Target, a YmaF family protein from Bacillaceae: MECTRQPLQIPHAHFFQGVTEMKEGHFHNLTGFSKPLNGNSYDGHFHYIEGLTTFDNQHYHRYYAKTGPPIPMLDGSHYHLFFGKSYRNYTDSEPTQFGGVVYSQQQRPVHQHFYSGRTSGPIGY

Starting binder, a 123-residue nanobody: QVQLVESGGGLAKPGGSLRLSCVATGTILRLLIMGWYRQAPGKDRELVAEILSNGLTNYADSVKGRFTISRDDAKNAVYLQMSDLKSEDTAVYYCNIYALLRRGGEDEGYLYWGQGTRVTVSS

The site lay mostly on target strands, which presented hydrophobic residues such as Val19, Leu81, Phe82, Phe83 and Phe114 alongside Ser116, Gly117 and Arg118. Loops contributed Glu21, Phe27 and Leu74. The nanobody met this surface with all three complementarity-determining regions (CDRs) and framework residue Asp44. Numbering is sequential along each chain and follows no antibody scheme. Every structure and effect on binding reported here came from computation, not experiment. Each step made one substitution in the parent sequence, meaning the best design up to that point.

The first step, E50D, had a strongly unfavorable predicted effect on binding. Glu50 in CDR2 had formed a salt bridge with the target's Arg118, and the variant could not be placed reliably. Aspartate keeps the charge but is one methylene shorter, so it may have fallen short of the arginine.

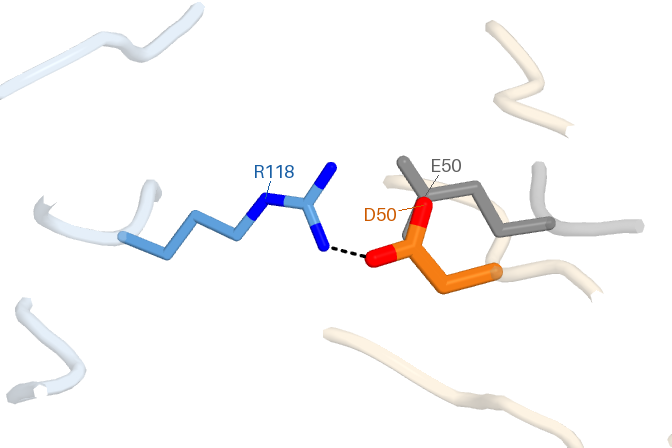
The E50D substitution beside target Arg118, with the old side chain in gray, the new one in orange and target residues in blue. The close-ups each come from a single predicted structure, whose polar contacts are dashed; the description keeps to bonds found in a majority of the models.

With Y98F, predicted binding deteriorated relative to the parent sequence. Tyr98 in CDR3 had rested against the target's Leu81 and Phe82. Removing only its hydroxyl left the binding mode uncertain, which suggested a role for that group, although the contacts did not reveal one.

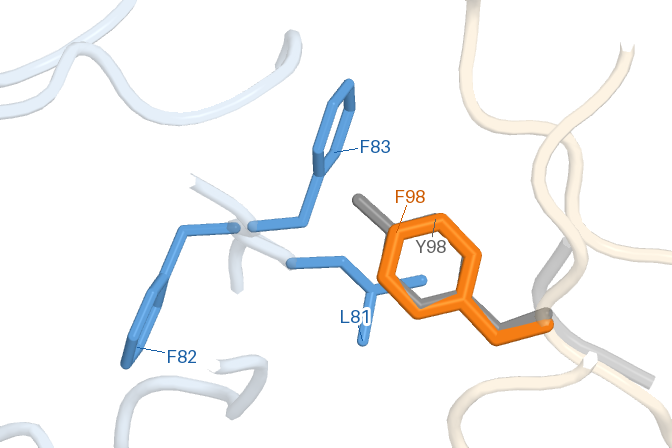
Y98F with target Leu81, Phe82 and Phe83.

D107L was predicted to make a better binder. Asp107 in CDR3 had only grazed the target's Phe83, whereas leucine lay against both Phe83 and Phe114. A hydrocarbon side chain probably suited these aromatic rings better than a carboxylate, which is costly to strip of water. The substitution was carried forward.

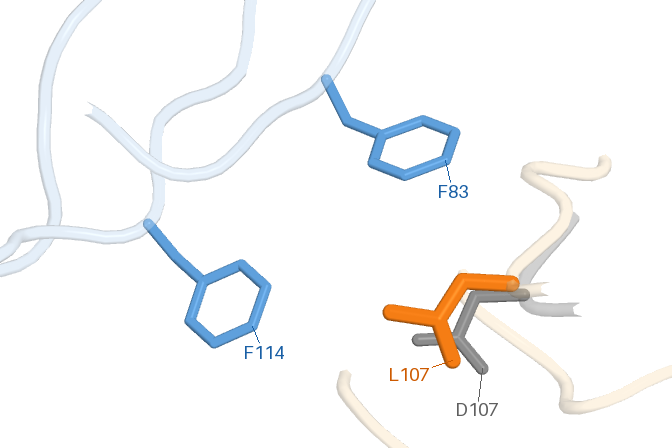
D107L with target Phe83 and Phe114.

The binder bearing S53D was expected to engage the target far less tightly than the parent sequence. Ser53 in CDR2 had sat at the edge of contact with target Val19, Thr20, Glu21 and Ser116. No dependable pose emerged for the variant, but repulsion between aspartate and Glu21 was a plausible cause.

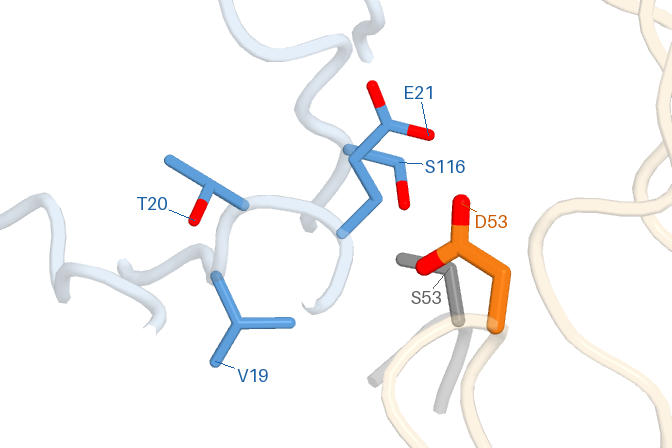
S53D, with the variant laid onto the earlier design's pose, near target Val19, Thr20, Glu21 and Ser116.

The computed effect of L52F was unfavorable. Like the leucine it replaced, this CDR2 phenylalanine contacted the target's Val19. The larger, rigid ring found no new partner and may have fitted the available space less well.

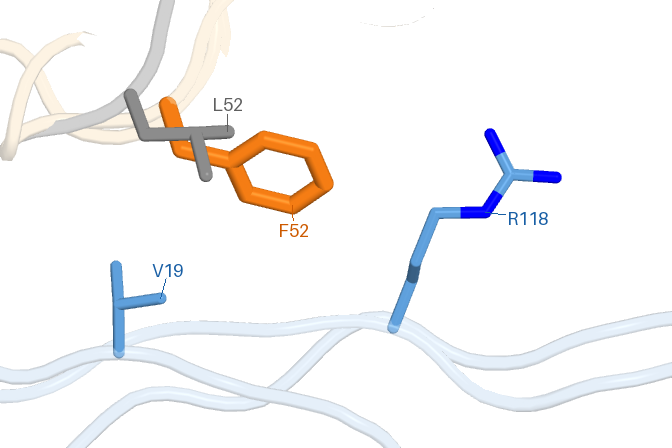
L52F with target Val19 and Arg118.

After L100V, modelled binding improved. Leu100 in CDR3 had contacted target Phe83 and Phe114, while the shorter valine retained only Phe83. The contacts alone did not explain the gain, though a smaller residue may have eased crowding near the rings that the binder's Leu107 had also reached. Val100 joined Leu107 in the parent sequence.

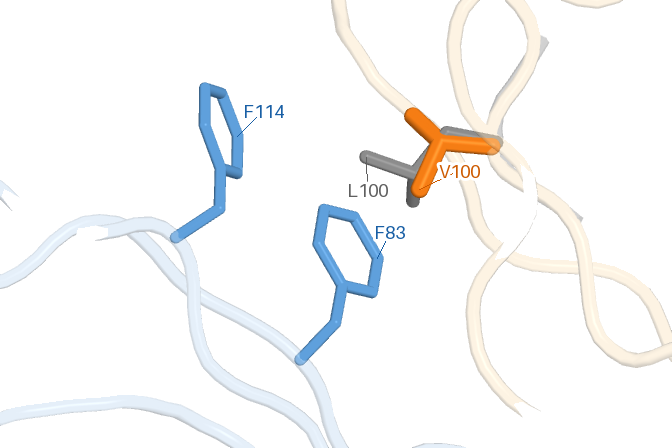
L100V with target Phe83 and Phe114.

N54L was predicted to leave a much poorer binder. Asn54 in CDR2 had lain against the target's Val19 and Phe27, apparently suitable neighbors for leucine, yet the variant's position on the target was unresolved. Asparagine often supports tight turns, so its loss may have disturbed the loop.

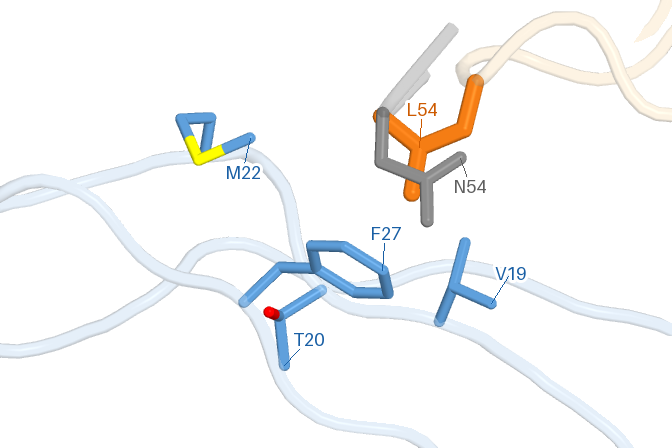
N54L with target Val19, Thr20, Met22 and Phe27.

The binder carrying I33L was modelled as engaging the target much less tightly. Ile33 in CDR1 had sat over target Gly117, whose lack of a side chain permits a close approach. Leucine instead contacted Leu81, and the binder's Leu107 lost its contact with Phe83. The penalty may therefore have reflected a wider shift of the interface in this parent sequence.

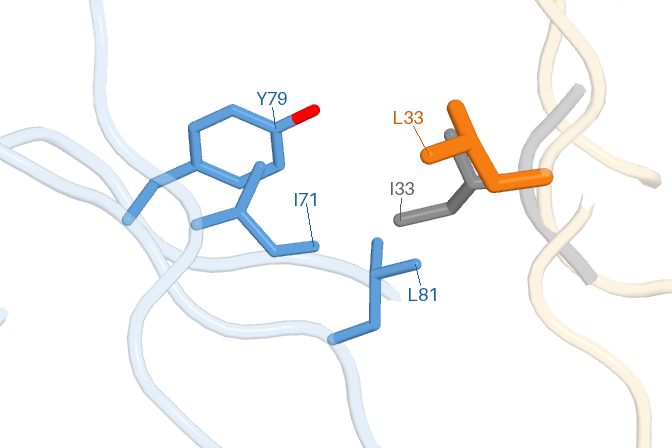
I33L, with the old binder laid onto the new pose, near target Ile71, Tyr79 and Leu81.

The predicted effect of L32I was strongly unfavorable. Leu32 in CDR1 had contacted target Phe83 and Ser116; isoleucine kept Ser116 but exchanged Phe83 for Phe114. Elsewhere, the binder's Leu111 gained target Ile71, while its Tyr98 lost Phe82. Moving the side-chain branch closer to the backbone appeared to reseat the binder, even with size and hydrophobicity conserved.

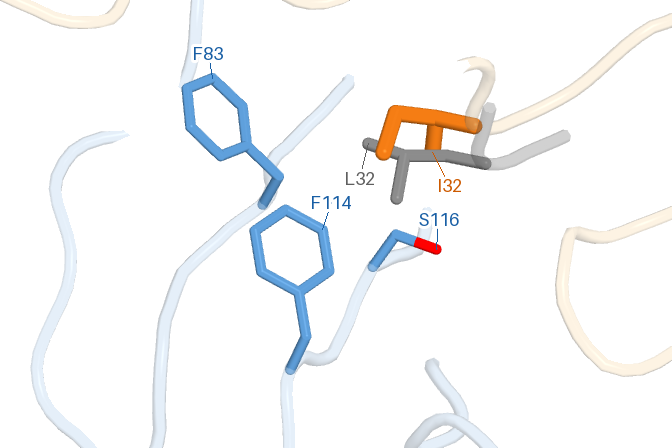
L32I with target Phe83, Phe114 and Ser116.

With L111I, computed binding deteriorated. This CDR3 position kept its contact with target Leu81 and added Ile71. However, the binder's Tyr98, which in the parent sequence also reached target Phe83, lost that contact. The new packing seemingly did not make up for the loss at the aromatic patch.

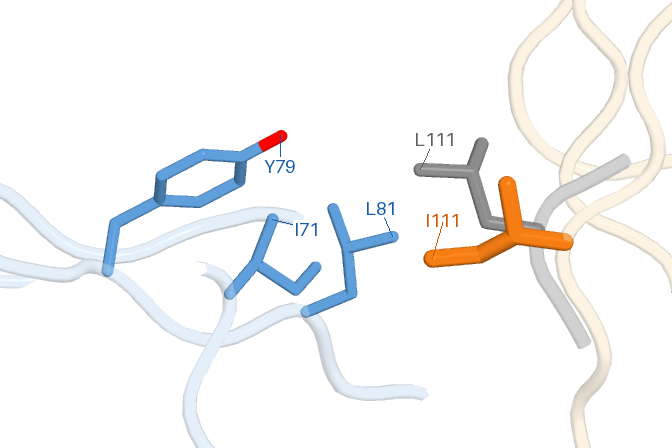
L111I with target Ile71, Tyr79 and Leu81.

L52G was expected to yield a far poorer binder. Glycine removed the side chain that had covered target Val19, probably also loosening CDR2, and no trustworthy arrangement of the complex was obtained. Together with L52F, this suggested that the position needed hydrophobic bulk of about leucine's size.

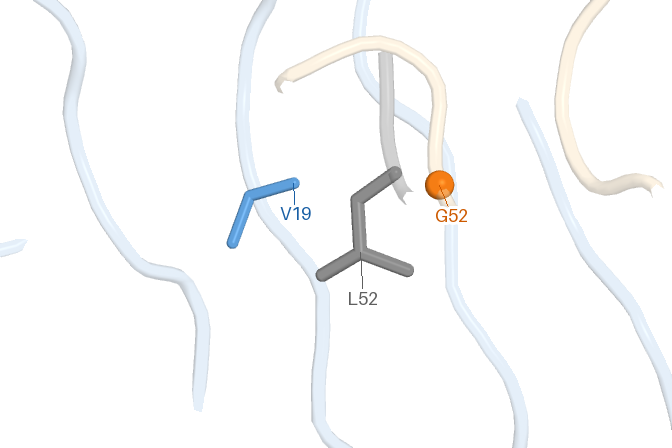
L52G with target Val19.

The binder bearing L32K was predicted to hold the target far less tightly than the parent sequence. Lysine introduced a charge where leucine had met target Phe83 and Ser116, and the modelled pose was unreliable. Burying that charge was a possible cost, but the earlier isoleucine result implied that leucine's shape mattered as well.

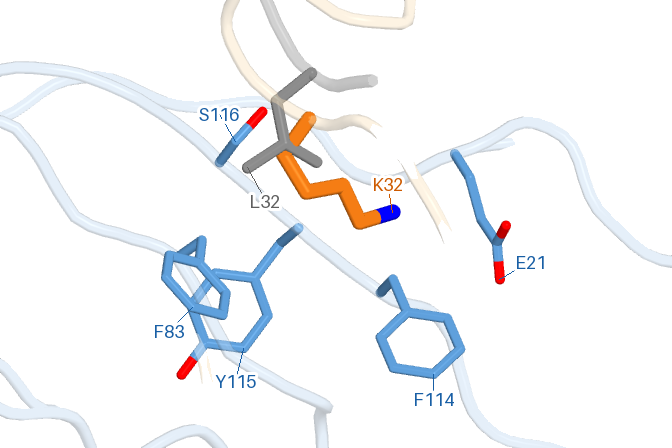
L32K with target Glu21, Phe83, Phe114, Tyr115 and Ser116.

The modelled effect of N54I was strongly unfavorable. Isoleucine preserved asparagine's contacts with target Val19 and Phe27, but the binder's Leu107 again parted from Phe83. Since leucine had also fared badly here, asparagine's polar amide or backbone preferences seemed more valuable than added hydrophobicity.

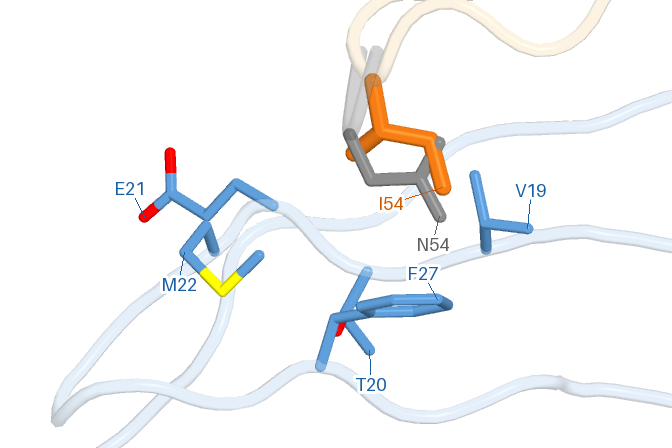
N54I with target Val19, Thr20, Glu21, Met22 and Phe27.

With S53I, predicted binding improved. Where serine had made only glancing contacts, isoleucine settled against target Val19, Thr20 and Glu21 and extended to Phe114. It probably filled space that serine had left open, without bringing a like charge toward Glu21 as aspartate would. Ile53 was retained in the parent sequence.

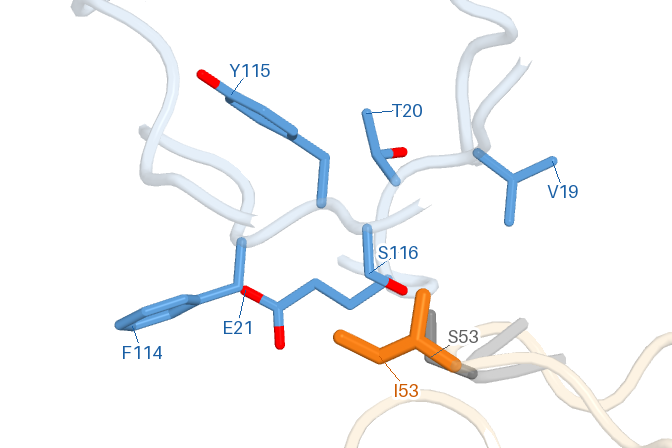
S53I with target Val19, Thr20, Glu21, Phe114, Tyr115 and Ser116.

R30K was predicted to leave binding essentially unchanged. At this CDR1 position, lysine reproduced both arginine's salt bridge with target Glu21 and its contact with Phe114. Either long, positively charged side chain appeared adequate, and the parent sequence kept Arg30.

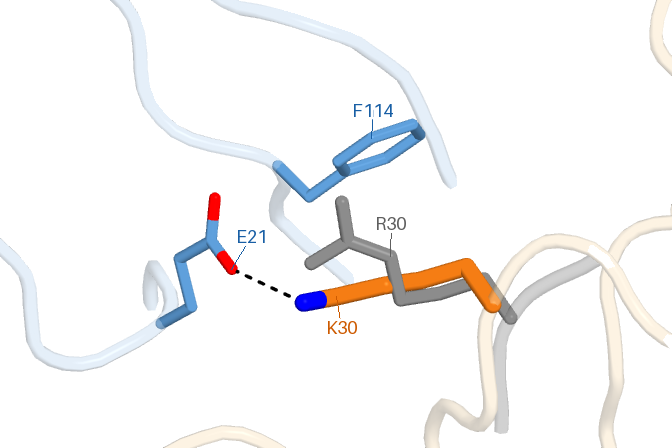
R30K with target Glu21 and Phe114.

The binder carrying R30A was expected to engage the target less tightly. Alanine still touched target Phe114 but could not form the salt bridge with Glu21. Set beside the neutral lysine result, this pointed to the charge pair as a main contribution of the position.

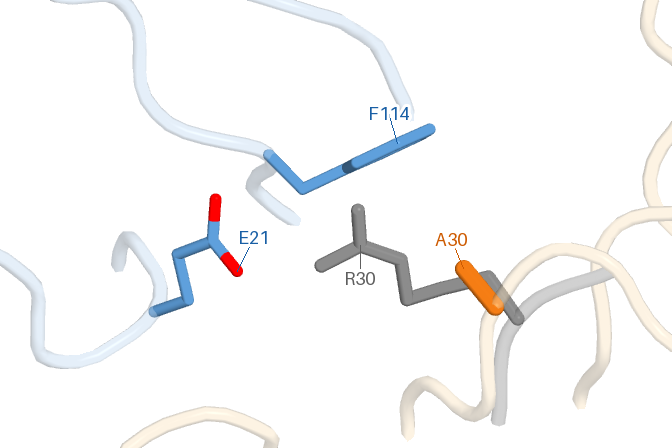
R30A with target Glu21 and Phe114.

I33L, now made in the parent sequence containing Ile53, had almost no predicted effect. Leucine gave up isoleucine's contact with target Gly117 and merely brushed Leu81 and Arg118, but this time Leu107 did not lose Phe83. Ile53 was the only difference between the two backgrounds and may have steadied the pose. The parent sequence kept Ile33.

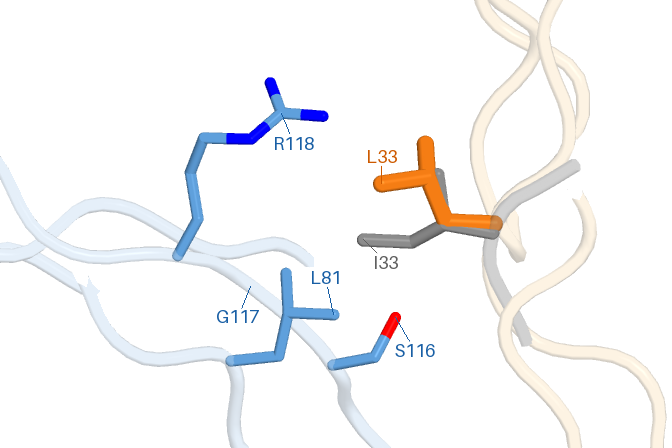
I33L with target Leu81, Ser116, Gly117 and Arg118.

The best design overall combined S53I, L100V and D107L. It had a confidently modelled interface and was predicted to bind far better than the starting nanobody.

Final binder: QVQLVESGGGLAKPGGSLRLSCVATGTILRLLIMGWYRQAPGKDRELVAEILINGLTNYADSVKGRFTISRDDAKNAVYLQMSDLKSEDTAVYYCNIYAVLRRGGELEGYLYWGQGTRVTVSS

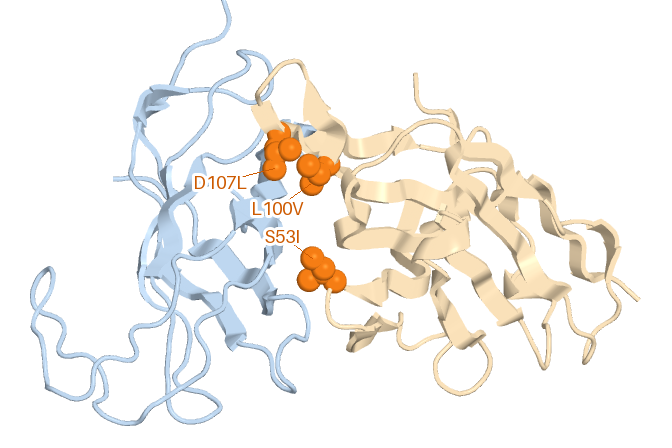
The whole final complex, with the target in pale blue, the binder in pale orange and the side chains that differ from the start as orange spheres.

Overall, the predictions favored a closely fitted hydrophobic interface supported by two salt bridges. The target's Phe83 was central, meeting binder Leu32, Tyr98, Val100 and Leu107, and several unfavorable substitutions broke a contact with it. The preferred residues there were leucine at 32 and 107, the smaller valine at 100, and tyrosine with its hydroxyl at 98, while Leu111 covered the nearby target Leu81. Around the target's Val19, the models favored leucine at binder position 52, isoleucine at 53 and asparagine at 54. The target's Arg118 was best served by the full reach of glutamate at 50, and its Glu21 by arginine or lysine at 30. Isoleucine was the safer choice at 33, over target Gly117. Binder Asp44 and Leu56 contacted target Leu74 and Phe27, respectively, but were never varied.

The predictions argued against charged residues at binder positions 32 and 107, an acid at 53, aliphatic replacements for Asn54, and either a ring or glycine at 52. They also cautioned against treating leucine and isoleucine as interchangeable, because on this surface a change in branching could cost contacts elsewhere in the interface.